Target, a DUF721 domain-containing protein from Comamonadaceae: MEAPYLAHFAERIGISNSLRIAIDDVLPIGIRAYVKAGPWDEGNWCLLAENNSVAAKLRQLQPTLEAHLRTKGWDIKSTRIKVVKTDNA

Starting binder, an 86-residue minibinder: SSPMEQVDEIYRDTVENIKKEKPKDAAARLKRQIKELKRILRKHGGKMPEAERKLIEDLILQQMGLREEYKEEAREEAAATGEPPQ

This is the structural model for those sequences.
Amino acid sequence: MEAPYLAHFAERIGISNSLRIAIDDVLPIGIRAYVKAGPWDEGNWCLLAENNSVAAKLRQLQPTLEAHLRTKGWDIKSTRIKVVKTDNA
Amino acid sequence: SSPMEQVDEIYRDTVENIKKEKPKDAAARLKRQIKELKRILRKHGGKMPEAERKLIEDLILQQMGLREEYKEEAREEAAATGEPPQ
């Protein structure tokens, strides 16, 4: 294996991507495109919001998102929200 | 070395150093890493399998989020040390 750190990252991001998929139906349809999977570390999950308005909505939804994930069997200790502004290509 | 090996080395550098640094220096390292990752994606992205492109894009987003966390920590440390008690 010539990329061992990326292989480890791929495993962790795979978990984060699965969590993002699992909450999709709980997110209002108008914000889904602006919510991205962030870092995951031993039950602590970061959601990335593309602007402050989406972040505020996610903060309101956090208890619902965490309960939904736990009902699906995920061991979620906490969630946190960070605003990340993406640049145009 | 291949673009994926270059990306692995950049990420390794961050993993091995970021926790040893003050938050301000960690944020600066992440800024440089993000810039280098974006450059690799611009240079080689048209020739990559989609899975590899997506992995690098996911890494960039994660590192952007992590940089914001360290920037916040750096601001909090600066405020704590820059405002001596009366």

The site spans a target helix carrying Y5, L6, F9 and I13, a strand segment around P39, and a strand carrying R80, K82 and V84. Binder helix 1 lies against the target helix, while binder helix 3 reaches all three regions. The structures and binding outcomes described here are computational predictions, not measurements.

## Design 1: Y11I and Q63F

The predicted effect of Y11I with Q63F on affinity is beneficial. In helix 1, I11 keeps the tyrosine's contacts with target Y5 and F9 and adds L6. In helix 3, Q63 has no stable contact, whereas F63 meets target F9. Better nonpolar cover of this ring may explain the gain, though neither mutation can be credited alone. The pair becomes the running best.

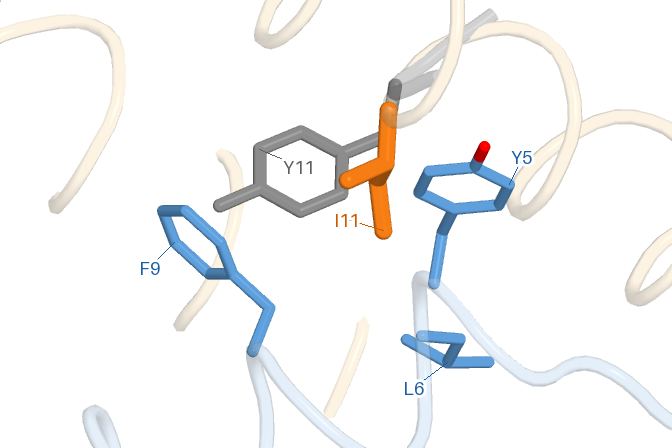
Y11I beside target Y5, L6 and F9, with the old side chain gray, the new one orange and target residues blue. Each close-up shows one of several predicted models, with close polar atoms joined by dashes; only those that persist from model to model count as bonds in the text.

## Design 2: E5K

In terms of predicted binding, E5K is neither a gain nor a loss relative to the running best. In this background, neither side chain at this helix 1 position holds a contact with the target, which probably explains why reversing the charge matters little. E5 stays.

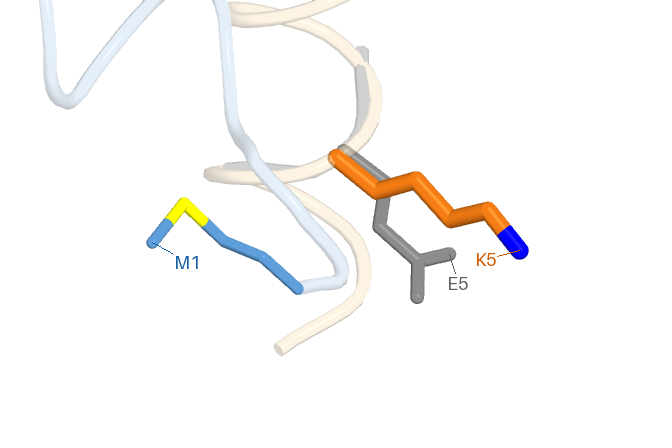
E5K with target M1.

## Design 3: V15M

Where V15M is made, the binder's predicted affinity is preserved. V15 in helix 1 rests on target Y5, and the longer methionine rests on F9 instead. Trading one aromatic partner for another appears to be an even exchange, and V15 stays.

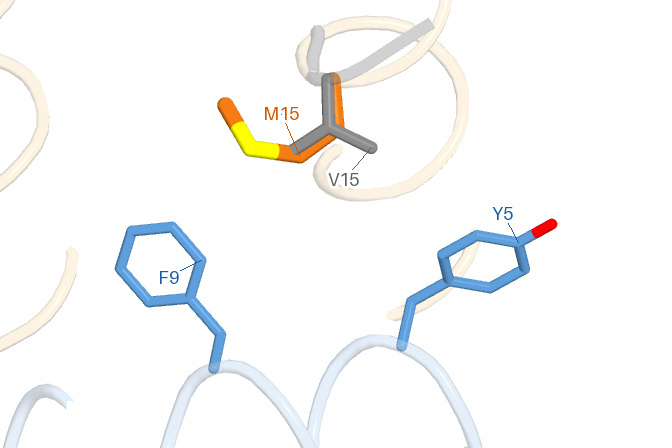
V15M beside target Y5 and F9.

## Design 4: D58L and Q62K

The expected effect of D58L with Q62K on affinity is strongly detrimental. In helix 3, L58 still touches target I13 but gives up the aspartate's hydrogen bond to target N17. K62 trades glutamine's F9 contact and G38 backbone hydrogen bond for a P39 contact and a bond to S16 on the target. Binder F63 also leaves target F9. Lost hydrogen bonds and a charge beside nonpolar surface could both contribute. Neither mutation is kept.

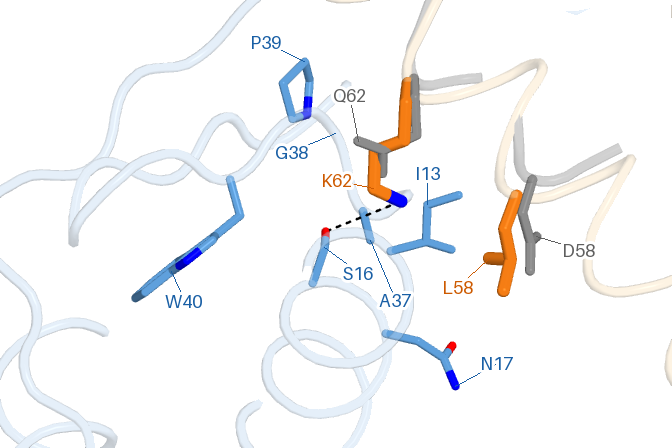
D58L and Q62K near target I13, S16, N17, G38 and P39.

## Design 5: D58L

For modelled binding, D58L alone is a step backward from the running best. Leucine lies against target I13 and N17 but cannot hydrogen-bond to N17, and a new contact between binder L55 and target I13 apparently fails to compensate. The drop is smaller than in design 4, suggesting that Q62K adds to the cost there. D58 stays.

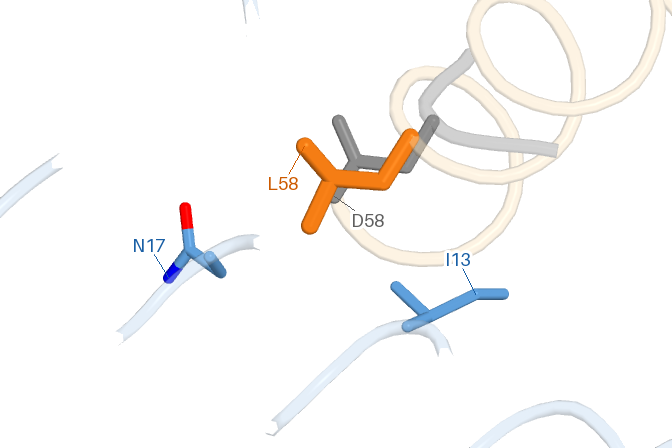
D58L beside target I13 and N17.

## Design 6: N17W and P85S

With N17W and P85S, computed affinity holds steady. Binder positions 17, in helix 1, and 85, in a loop, make no lasting target contact before or after. The hydrogen bond from binder E16 to target Y5 disappears without evident cost. Neither mutation is carried forward.

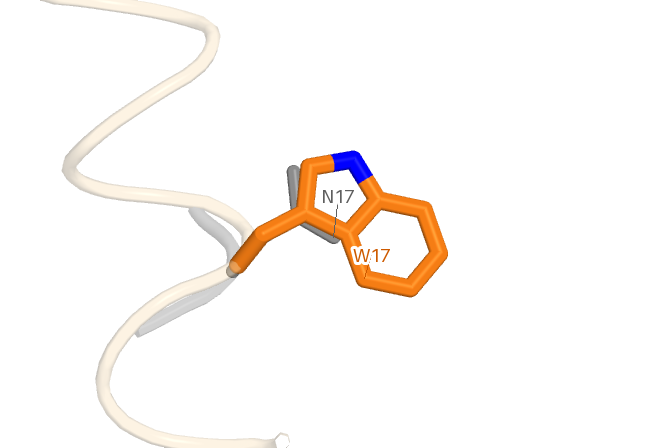
N17W, with no target residue close enough to be drawn.

## Design 7: E68K

No effect on affinity is expected from E68K. E68 in helix 3 lies against target K82. Lysine keeps that contact, reaches target V84 and hydrogen-bonds to the V83 backbone. Placing a positive charge beside K82 may offset these additions. E68 stays.

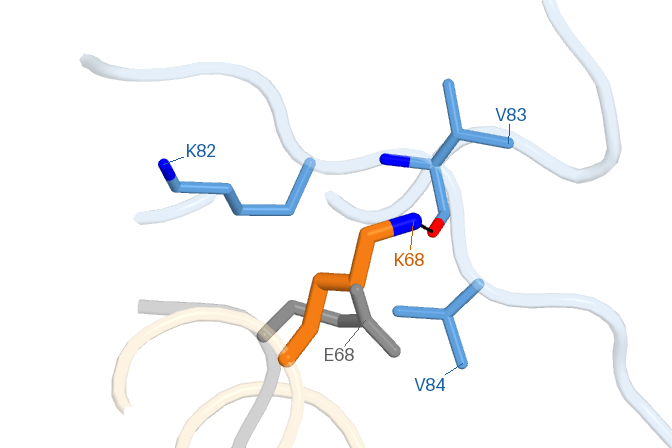
E68K beside target K82, V83 and V84.

## Design 8: R12V and E68I

In predicted binding, R12V with E68I falls far behind the running best. Valine in helix 1 touches target Y5 as arginine does, and I68 adds target V84 to the K82 contact. Elsewhere some contacts form, but binder V7, D8 and Q62 lose packing against target L6, Y5 and F9, respectively. Both new residues are β-branched and less suited to helices, which may unsettle the interface, but their shares cannot be separated. Both are dropped.

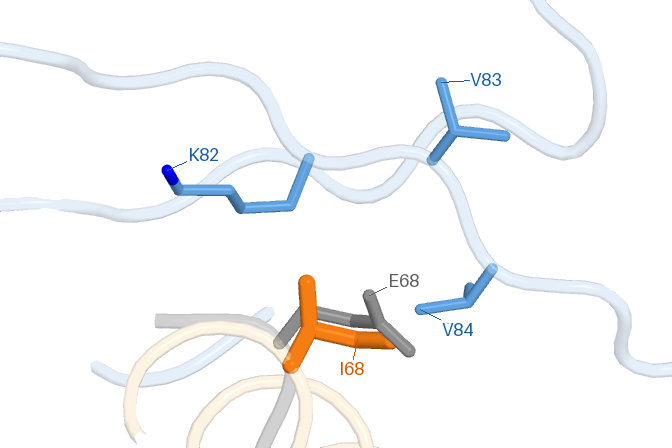
E68I beside target K82, V83 and V84.

## Design 9: E16L

Where E16L is made, modelled affinity is unchanged. The helix 1 glutamate hydrogen-bonds to target Y5, whereas leucine only grazes it. Binder M4 and D8 gain contacts with target L6. As in design 6, the hydrogen bond looks dispensable. E16 stays.

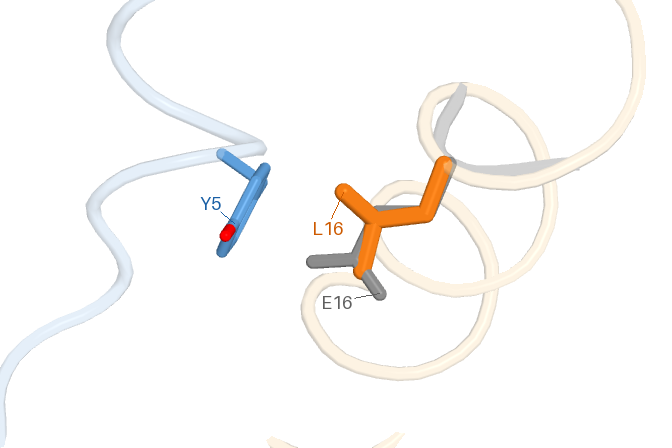
E16L beside target Y5.

## Design 10: R12V and V15L

The computed effect of R12V with V15L on affinity is detrimental. V12 still meets target Y5, while L15 shifts from Y5 to F9. Binder I11 loses target F9, Q62 loses packing on target G38, and the E16 hydrogen bond goes. Leucine may crowd its neighbors, although methionine makes the same shift harmlessly. R12V, shared with design 8, is also suspect but is never tested alone. Neither is kept.

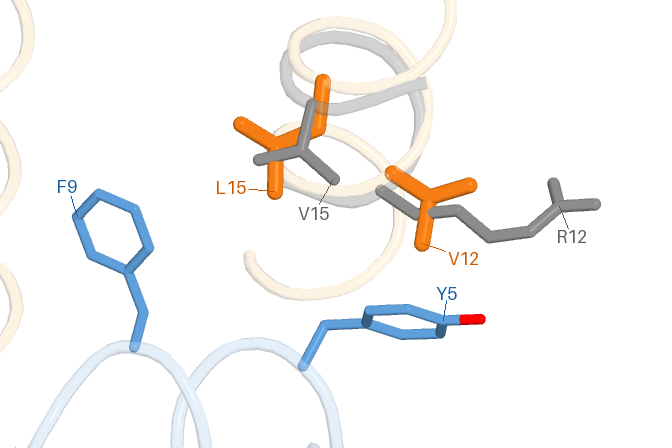
R12V and V15L beside target Y5 and F9.

## Design 11: D8E and Q62K

As modelled, D8E with Q62K is a step back in binding from the running best. In helix 1, E8 reproduces the aspartate's contacts, including hydrogen bonds to the backbone of target Y5 and L6. K62 again leaves target F9 and touches P39, this time bonding to the backbone of A37 instead of G38. Binder V7 loses target L6. Lysine seems the likelier cause, given design 4. Both mutations are discarded.

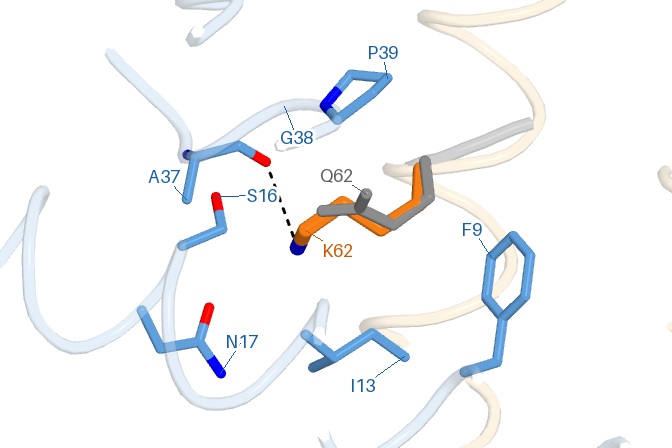
Q62K near target F9, I13, A37, G38 and P39.

## Design 12: E68Q

With E68Q, predicted affinity is maintained. Glutamine keeps target K82 and adds V84, while binder E72 gains packing on K82 and Q62 loses target F9. As with lysine, removing the negative charge at position 68 seems to matter little. E68 stays.

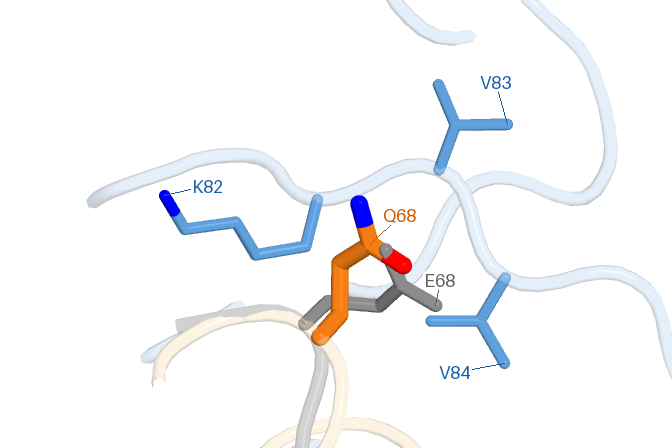
E68Q beside target K82, V83 and V84.

## Design 13: I11A

The expected effect of I11A on affinity is beneficial. Alanine retains target Y5 and F9 but gives up L6. Binder V15 gains target F9, while Q62 loses it and the E16 hydrogen bond goes. The contacts alone do not explain the gain; a small, helix-favoring residue may let helix 1 sit more comfortably against the target's rings. I11A joins the running best.

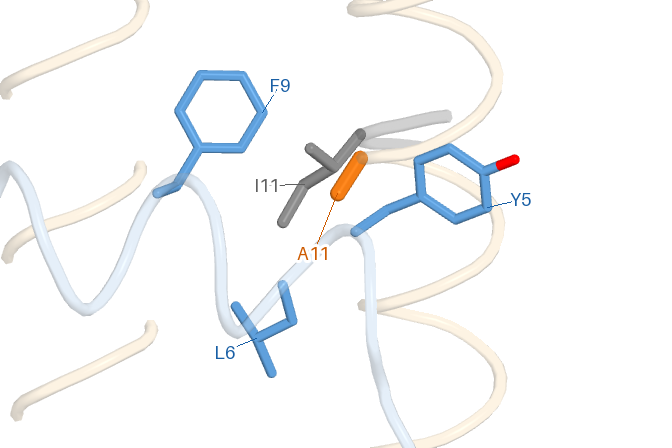
I11A beside target Y5, L6 and F9.

## Design 14: Q62Y

In terms of predicted binding, Q62Y is an improvement over the running best. Glutamine here touches target I13 and hydrogen-bonds to the G38 backbone. Tyrosine contacts target F9, R12, I13, G38 and P39 and bonds to the W40 backbone. Its ring appears to fill the space between the target's helix and strand while still offering a polar tip, a combination lysine lacks. Q62Y is carried forward.

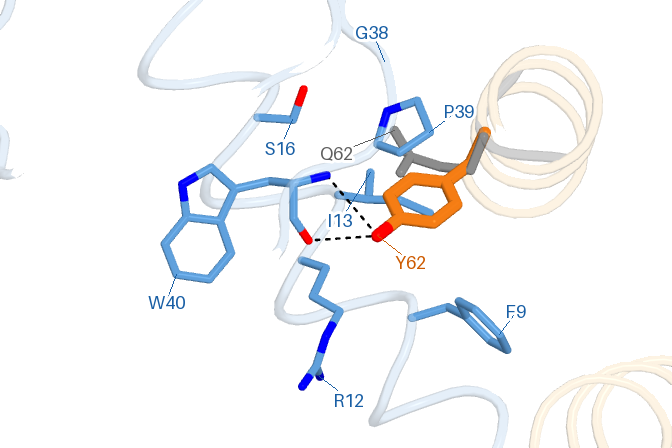
Q62Y among target F9, R12, I13, G38, P39 and W40.

## Design 15: D8E and R12E

Where D8E and R12E are made, expected affinity is preserved. E8 keeps the backbone hydrogen bonds to target Y5 and L6 but loses packing on L6, which binder A11 picks up. E12 rests on target Y5 as arginine does, and the E16 hydrogen bond returns. Binder position 12 therefore seems not to need a positive charge. Neither mutation is kept.

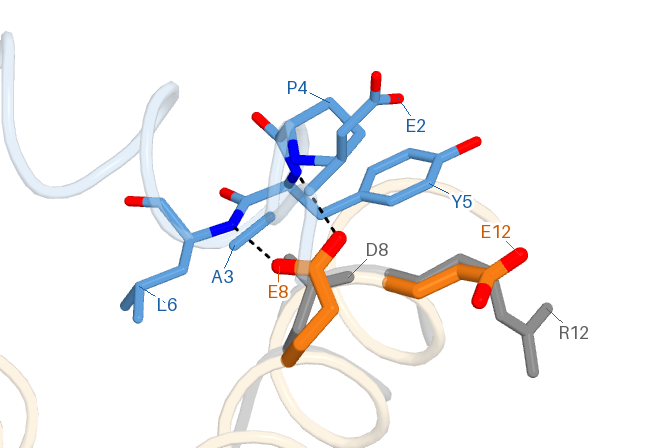
D8E and R12E near target A3, Y5 and L6.

## Design 16: F63L

F63L has no predicted effect on affinity. Leucine takes over the phenylalanine's contact with target F9, suggesting that a nonpolar side chain suffices without an aromatic ring. F63 stays.

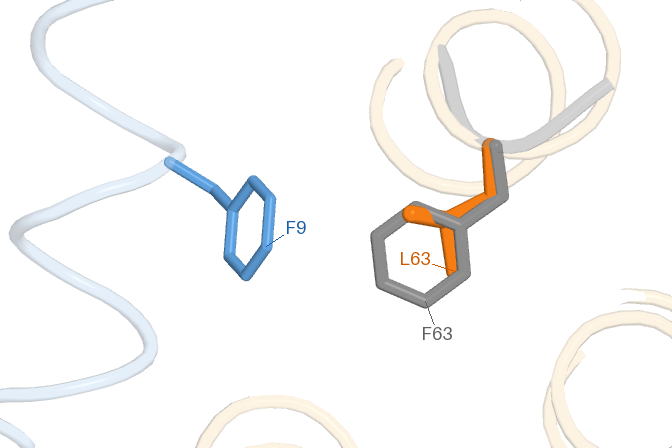
F63L beside target F9.

## Design 17: E68S

For computed binding, E68S is level with the running best. Even the short serine touches target K82, reinforcing the impression that position 68 accepts varied polar residues. E68 stays.

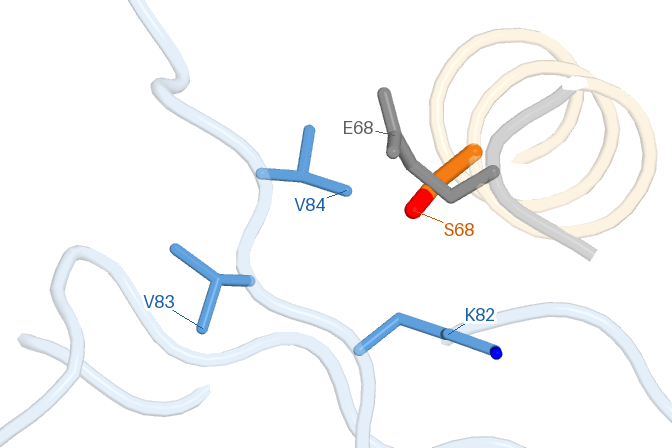
E68S beside target K82, V83 and V84.

## Design 18: K19E and L55F

With K19E and L55F, modelled affinity stays about the same. K19 in helix 1 only brushes target D41, and glutamate has no stable contact. In helix 3, F55 adds target F9 and I13 to leucine's contacts with L6 and A10, and the E16 hydrogen bond reappears. The extra packing brings no net gain in this pair, and neither mutation is kept.

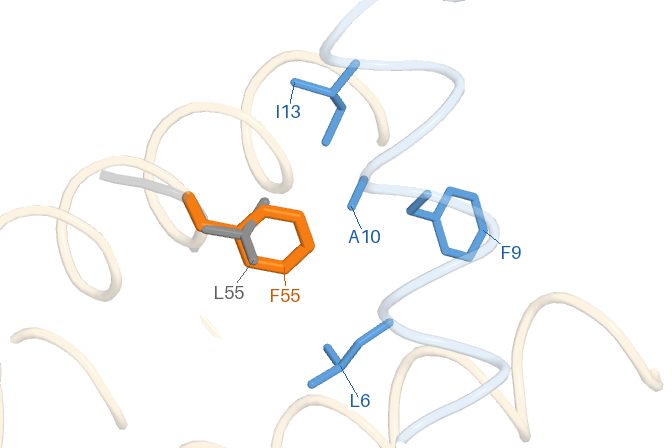
L55F beside target L6, F9, A10 and I13.

## What the target wants

The overall best is design 14, carrying Y11A, Q62Y and Q63F. It is predicted to bind far better than the start, with a confidently modelled interface.

Final binder: SSPMEQVDEIARDTVENIKKEKPKDAAARLKRQIKELKRILRKHGGKMPEAERKLIEDLILYFMGLREEYKEEAREEAAATGEPPQ

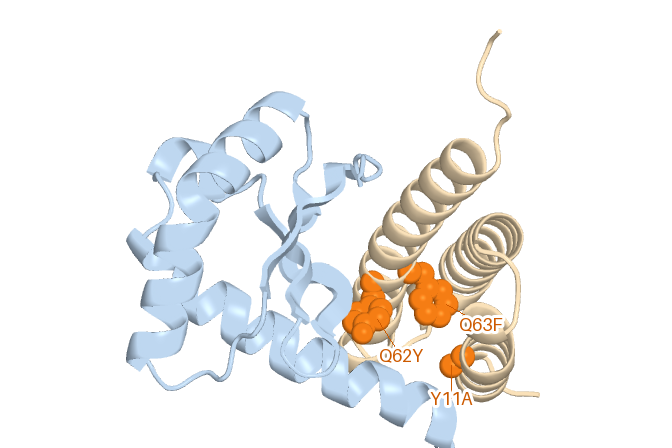
The final complex, with the target pale blue, the binder pale orange and side chains that differ from the start as orange spheres.

The predictions favor nonpolar cover of target Y5, L6, F9 and I13, supplied by binder V7, A11, V15, L55, L59 and F63. Position 11 does best small, position 63 accepts phenylalanine or leucine, and position 62 favors tyrosine, which spans the target's helix and strand and hydrogen-bonds to its backbone.

Polar contacts surround this core. An acidic residue at binder position 8 bonds to the backbone of target Y5 and L6, and position 58 favors aspartate over leucine, although the bond to target N17 is absent from the final model. Binder E69 and E72 form salt bridges with target R80 and K82, but their importance is untested.

The predictions argue against leucine at binder position 58 and, less directly, lysine at 62 and valine at 12. Isoleucine at 68 and leucine at 15 appear only alongside R12V, so their own effects remain uncertain.